# Substitutions in a minibinder against a Blastopirellula PfkB protein

The target was the carbohydrate kinase PfkB domain-containing protein from Blastopirellula.

Target sequence: MVDIAALREVISLVWRKRIAVAGDLTLRRSLQVSSEGLVAKEEDAVGGIGLVLRALQDLTVDLRVAVTVVGDDGVWFDLKDHFAELTFATDYLQIDKRWTTPVDYQIREGQEVRQWRMRHEGPLNESLSLPLQMQLRAACRQHDGLVLVDRSWGEEAGIIDEEIRRVARSIAEQEARKRLIVWSDAALGRYARWWRYLPPGELADQLAVGGFEGIAAAATEHRETYFLQTGDGLIVAAPGQPAELVTAPIAADFSPDSVLAAIAAAGISGADSRAAGQIGAAAASLAAPVTTGAIAKVIERI

Starting binder sequence: MVKEFKVQPGKDVDGNIVAYVVTLDEDDNVTFNDVKIGKKLARRIAKAIKDDDDDELLEIYNELIDEGKLDESLRFA

Modelled complex:
């Protein structure tokens, strides 16, 4: 049963919330290359947590803060050009010559499209990791909630490594009243006490193998609350509760970053997991940019 | 009468540059609107937010009302 009044109340609080977003801040660079090897066109955009920061801005969240590490390099300079209309606080942003600002390349040559990642070679050393750990804890304490984006390529090629995952678990133990939301490629169970969004992909498929009962069992075993994106809507499973499908049409070009942001904004605004799932499913039914007003209209049609 | 508001830049689904406007009226009703604006104003809003410049944000809000982009009933008291 849908409690529209409760959903409206949650939605009405989003604009007052201050949300920290942690993870790699990347430059997305699209190159069109001619048959002669010339770059005919170059288009840059924000990537990584930049997409989540934009999604939260589209929802009109009060304050957004980035918790991240970038290089003191030309890529960072280029990336800053995209912040003219994207607002977020930089109190927890490290700029350091010993790091390399990550780039997500899309290279088009004729009909062929290839994707490459440029990442700093080597692990996040202690001189960068220790301040990041402290900043993550401080950002969580000083804001209404925390969103973590942990999108490693399986090689730990970014700022979110096992030490940071351990700190995230520690934060959840220490900040029991804070809503903590993650999108992570890490194995299930790495984010106990967190809400976890799983967009379509390999990890989502692994979780879905056992059906609703298997999803609920995994949530209980790992103490993670799952928001599993499917073609029919969003499956929500909190520890100790049955898994339920929030049925909704899915926009062909839906934005996982917008769904993550909507779930986070709702949960940070006081929604329980089922209400946040309804708001997230509404967000998934909409093309980006996803606004709070558009979500409200979808909710009223239920 | 509006007792509190927030303005942020963004885009609508058609790619138009907009101001997202949230208003809280005297009866505690919260309303979300978007208003088509130009790129220069969007950057001005973003700068005002980054600078925590409440006076500039109020000026921008009043300009939106004066230009008829927001209903006169939404004037901040």

Every structure and binding effect described here was predicted by computation, not measured.

## Trial 1: alanine 42 to histidine

Changing alanine 42 to histidine was predicted to impair binding severely. Ala42, in the binder's first helix, had only grazed target Glu85, and the variant could not be placed reliably on the target. The ring may have needed more room than the site offered. The starting design remained the running best.

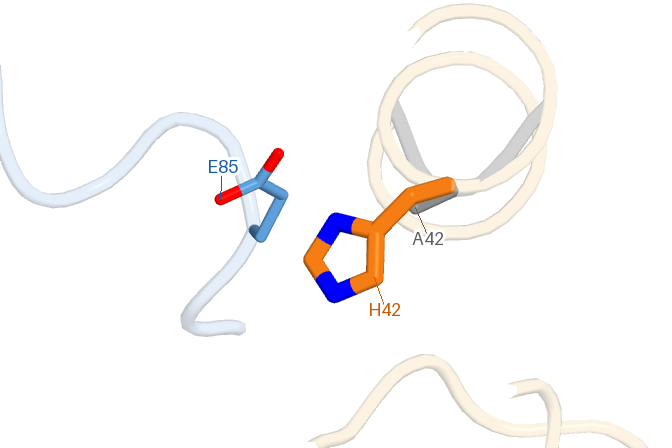
Alanine 42 (gray) to histidine (orange), overlaid on the earlier design's pose, with target Glu85 (blue). Throughout, dashed lines are the polar contacts of just the one model drawn; the text counts only contacts that most of the models share.

## Trial 2: isoleucine 49 to valine

With isoleucine 49 changed to valine, predicted affinity was essentially unchanged. Both side chains rested against target Thr87 from the binder's first helix, suggesting that isoleucine's extra carbon added little. The substitution was not kept.

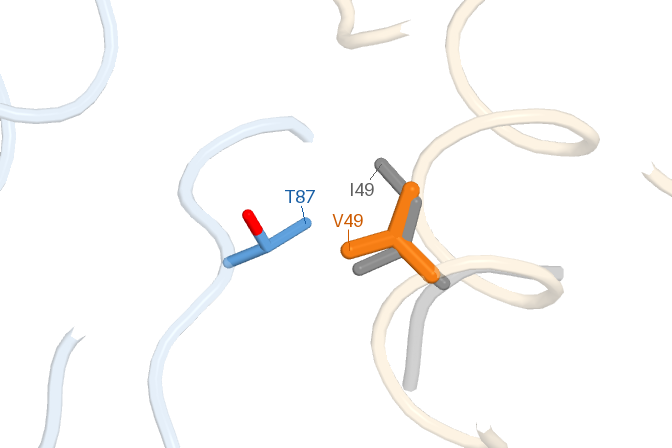
Isoleucine 49 to valine, beside target Thr87.

## Trial 3: phenylalanine 5 to serine, lysine 6 to arginine

Changing phenylalanine 5 to serine and lysine 6 to arginine gave a poorer predicted binder. Position 5, in the binder's first strand, only brushed target Trp15 with either residue. Arg6 preserved lysine's salt bridge to target Asp62 and packing against Trp15, adding a hydrogen bond to the Trp15 backbone but losing contact with target Thr60. Binder Tyr20 picked up Thr60, while binder Ala46 left target Glu85. Neither substitution could be blamed separately, and both were dropped.

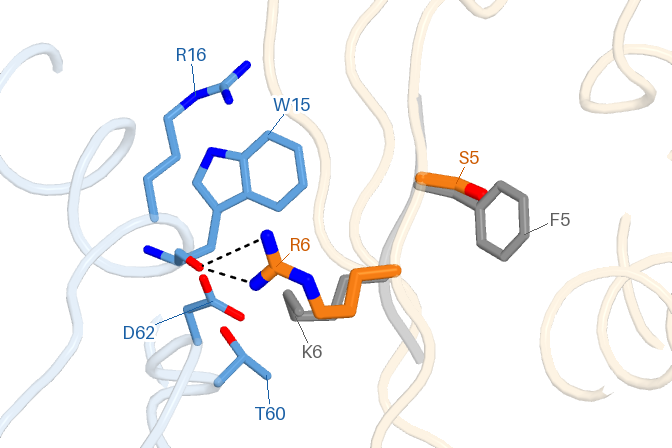
Lysine 6 to arginine and phenylalanine 5 to serine, with target Trp15, Arg16, Thr60 and Asp62.

## Trial 4: glutamate 4 to histidine

Predicted affinity decreased sharply on changing glutamate 4 to histidine. In the binder's first strand, Glu4 had lain against target Trp15 and formed a salt bridge with target Arg16. Histidine lacks the negative charge for that pairing, which may explain why no dependable binding arrangement emerged. Glutamate stayed.

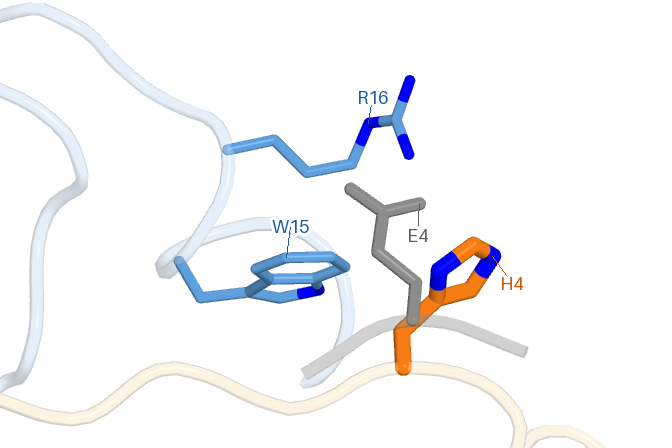
Glutamate 4 to histidine, with target Trp15 and Arg16.

## Trial 5: phenylalanine 5 to valine

The substitution of phenylalanine 5 to valine was predicted to destabilize the complex and was discarded. The marginal contact with target Trp15 disappeared, binder Lys6 lost target Thr60, and binder Ala46 lost target Glu85. Those last losses had also accompanied serine here, so phenylalanine may have helped hold the binder in shape.

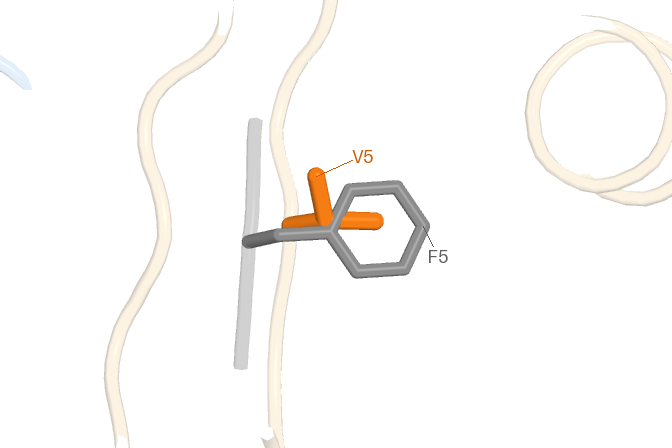
Phenylalanine 5 to valine, with no target residue near enough to draw.

## Trial 6: glutamate 4 to glutamine, valine 30 to leucine

The variant combining glutamate 4 to glutamine with valine 30 to leucine was predicted to bind more weakly. Gln4 still lay against target Trp15, but a hydrogen bond replaced the salt bridge to target Arg16. In the binder's third strand, Leu30 retained valine's contact with target Ser12 and also reached Trp15. The missing charge was a plausible cause, as with histidine, though leucine could have contributed. Neither was retained.

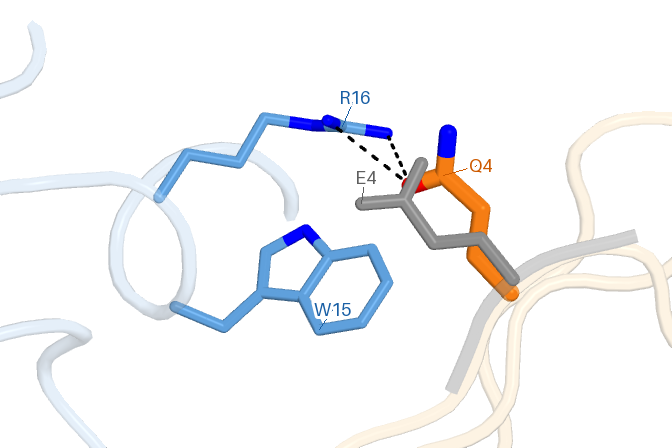
Glutamate 4 to glutamine, with target Trp15 and Arg16.

## Trial 7: tyrosine 20 to glutamate

Changing tyrosine 20 to glutamate produced a far poorer predicted binder. From the binder's second strand, Tyr20 had hydrogen-bonded to target Asp58 and packed against both it and target Thr291. The variant had no trustworthy placement, probably because it exchanged an aromatic hydrogen-bond donor for a negative charge beside an aspartate. It was set aside.

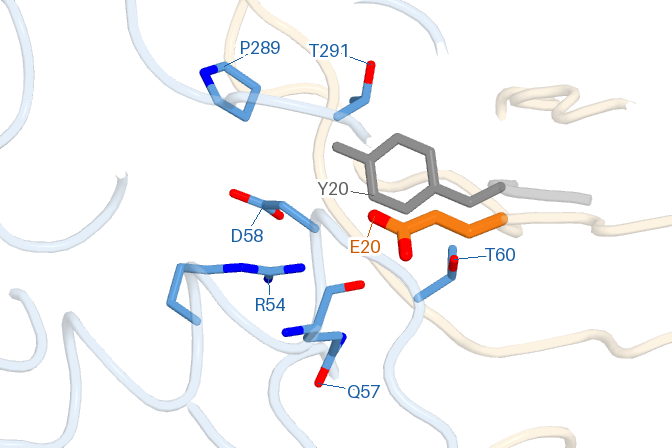
Tyrosine 20 to glutamate, among target residues including Arg54, Asp58 and Thr291.

## Trial 8: glutamate 4 to alanine, tyrosine 20 to asparagine

Together, glutamate 4 to alanine and tyrosine 20 to asparagine were predicted to destabilize the complex greatly. The binder's position was again uncertain. Alanine could not pair with target Arg16, and asparagine was probably too short to replace tyrosine against target Asp58 and Thr291. Their separate costs were unknown, and the starting design remained the running best.

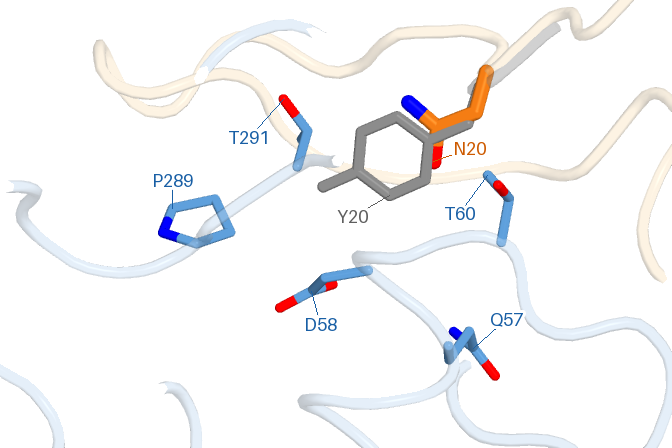
Tyrosine 20 to asparagine, among target residues including Asp58, Thr60 and Thr291.

## Trial 9: phenylalanine 76 to valine

Changing phenylalanine 76 to valine was predicted to improve binding. Neither residue, in a loop near the binder's C-terminus, made persistent contact with the target, so the contacts did not explain the gain. This variant became the running best.

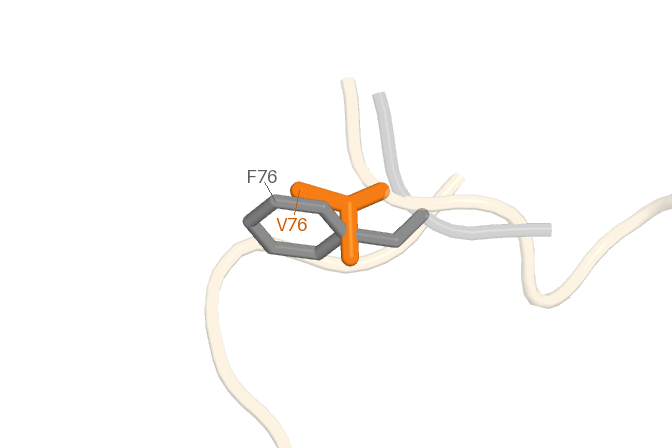
Phenylalanine 76 to valine, with no target residue within drawing range.

## Trial 10: valine 22 to histidine

A large decrease in predicted affinity followed the change of valine 22 to histidine. Val22, in the binder's second strand, had nestled against target Trp15 and Thr60. A larger, more polar ring probably fitted that space badly, although no reliable complex was available to show how. Valine was retained.

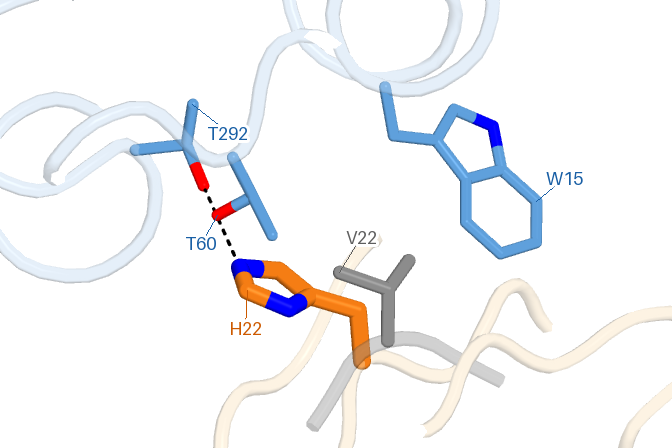
Valine 22 to histidine, with target Trp15, Thr60 and Thr292.

## Trial 11: glutamine 8 to asparagine, valine 30 to phenylalanine

With glutamine 8 changed to asparagine and valine 30 to phenylalanine, the design was predicted to bind much more weakly. Gln8, in the binder's first strand, had contacted target Thr60 and hydrogen-bonded to the backbone of target Val61. The shorter Asn8 met target Gln57 instead. Phe30 touched target Ser12 and Trp15, as valine did in the running best, and binder Phe32 gained target Gly293. Lost reach at position 8 or crowding at position 30 could have been responsible, and both substitutions were dropped.

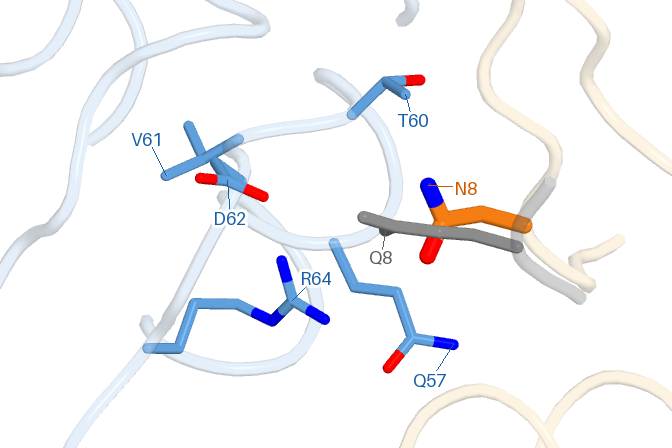
Glutamine 8 to asparagine, among target residues including Gln57, Thr60 and Val61.

## Trial 12: isoleucine 49 to valine, lysine 50 to arginine

Predicted affinity increased when isoleucine 49 to valine was paired with lysine 50 to arginine. Both positions in the binder's first helix stayed against target Thr87. Lysine had hydrogen-bonded to the target backbone at Phe83, and arginine's broader guanidinium group also reached that of Leu86. Binder Gln8 traded its hydrogen bond to target Val61 for one to Thr87, while binder Pro9 and Phe32 gained contact with target Thr87 and Gly293, respectively.

Because valine alone had been neutral in the starting design, arginine was the likelier source of the gain, though it was not tested alone. Both entered the running best.

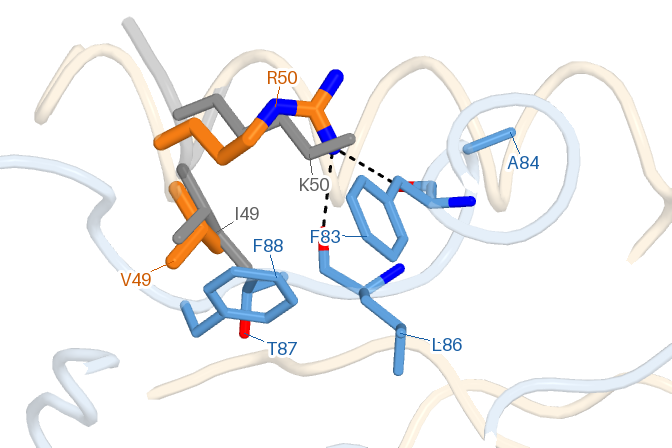
Lysine 50 to arginine and isoleucine 49 to valine, near target Phe83, Leu86 and Thr87.

## Trial 13: arginine 50 to isoleucine

Changing arginine 50 to isoleucine was predicted to impair binding. Ile50 still touched target Thr87, but its hydrocarbon side chain could not hydrogen-bond to the target backbone. Binder Gln8 switched back from Thr87 to target Val61, binder Pro9 left Thr87, and binder Arg43 lost its salt bridge to target Glu85. Packing alone therefore seemed insufficient here, and arginine stayed.

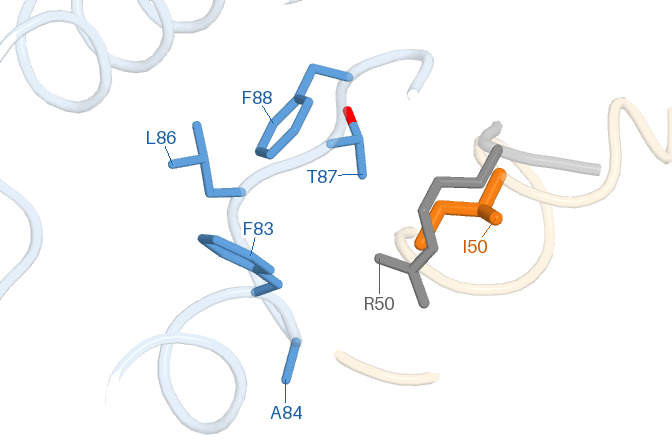
Arginine 50 to isoleucine, near target Phe83, Leu86 and Thr87.

## Trial 14: alanine 46 to methionine, arginine 50 to asparagine

Alanine 46 to methionine, combined with arginine 50 to asparagine, made a much poorer predicted binder. In the binder's first helix, Met46 extended alanine's contact with target Glu85 to Leu86 and Thr87, whereas Asn50 lost the backbone hydrogen bonds and scarcely reached Thr87. Binder Gln8 exchanged bonds to target Arg64 and Thr87 for the Val61 backbone, and binder Pro9 left Thr87.

A new salt bridge from binder Lys11 to Glu85, and contact between binder Val13 and target Pro289, did not compensate. Asparagine may have been too short, or methionine too bulky. Neither was kept.

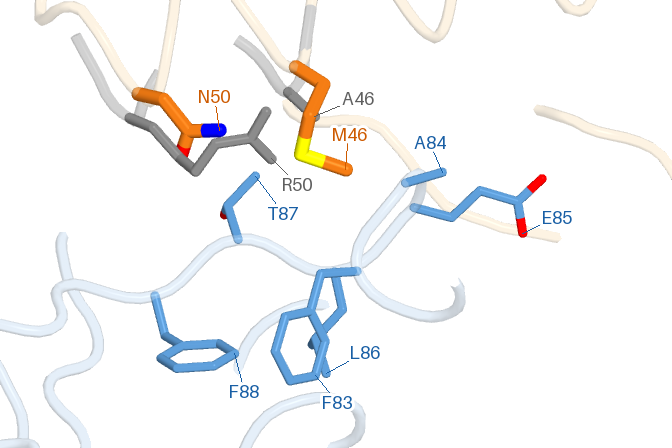
Alanine 46 to methionine and arginine 50 to asparagine, with target Phe83 through Phe88.

## Trial 15: glutamine 8 to leucine

After the change of glutamine 8 to leucine, the design was predicted to bind more tightly. Leu8 preserved packing against target Gln57 and Thr60 while giving up hydrogen bonds to target Arg64 and Thr87. Binder Tyr20 gained Thr60, and binder Arg50 lost its bond to target Leu86. Leucine may have covered this patch without the cost of stripping water from an amide, a cost asparagine would also have paid. The substitution was carried forward.

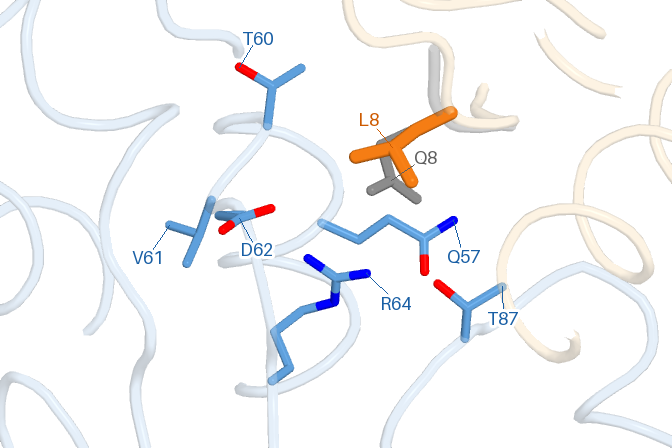
Glutamine 8 to leucine, among target residues including Gln57, Thr60, Arg64 and Thr87.

## The final design and what the predictions favored

The overall best combined glutamine 8 to leucine, isoleucine 49 to valine, lysine 50 to arginine and phenylalanine 76 to valine. It was a far better predicted binder than the starting design.

Final binder sequence: MVKEFKVLPGKDVDGNIVAYVVTLDEDDNVTFNDVKIGKKLARRIAKAVRDDDDDELLEIYNELIDEGKLDESLRVA

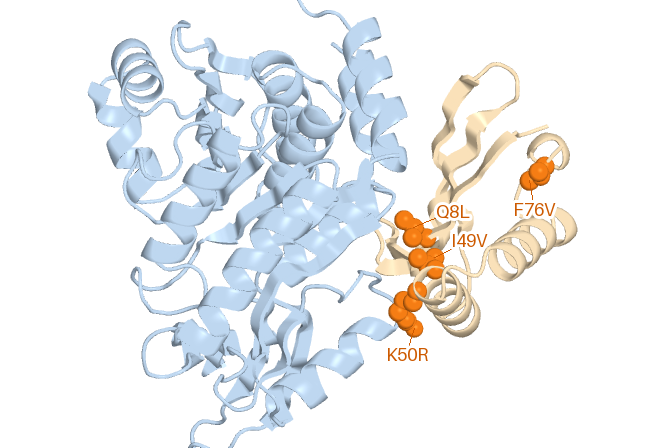
The final complex, with the target pale blue, the binder pale orange and the substituted side chains as orange spheres.

On the binder's strands, the predictions favored a negative charge at position 4 facing target Arg16, an aromatic hydrogen-bond donor at 20 facing target Asp58, a compact nonpolar residue at 22 against target Trp15 and Thr60, and leucine at 8 over target Gln57 and Thr60. Binder Lys6 paired with target Asp62. Binder Pro9, Leu24 and Phe32 also contributed contacts but were never varied.

On the binder's helix, they favored a long hydrogen-bond donor at 50, where arginine finally engaged the target backbone at Phe83 and Ala84. Either valine or isoleucine suited position 49. At binder positions with little or no target contact, phenylalanine was preferred at 5 and valine at 76.

The predictions argued against histidine at binder positions 4, 22 and 42, glutamate at 20 and isoleucine at 50. Larger residues at 30 and 46 appeared only in poorer paired variants, so the case against them remained tentative.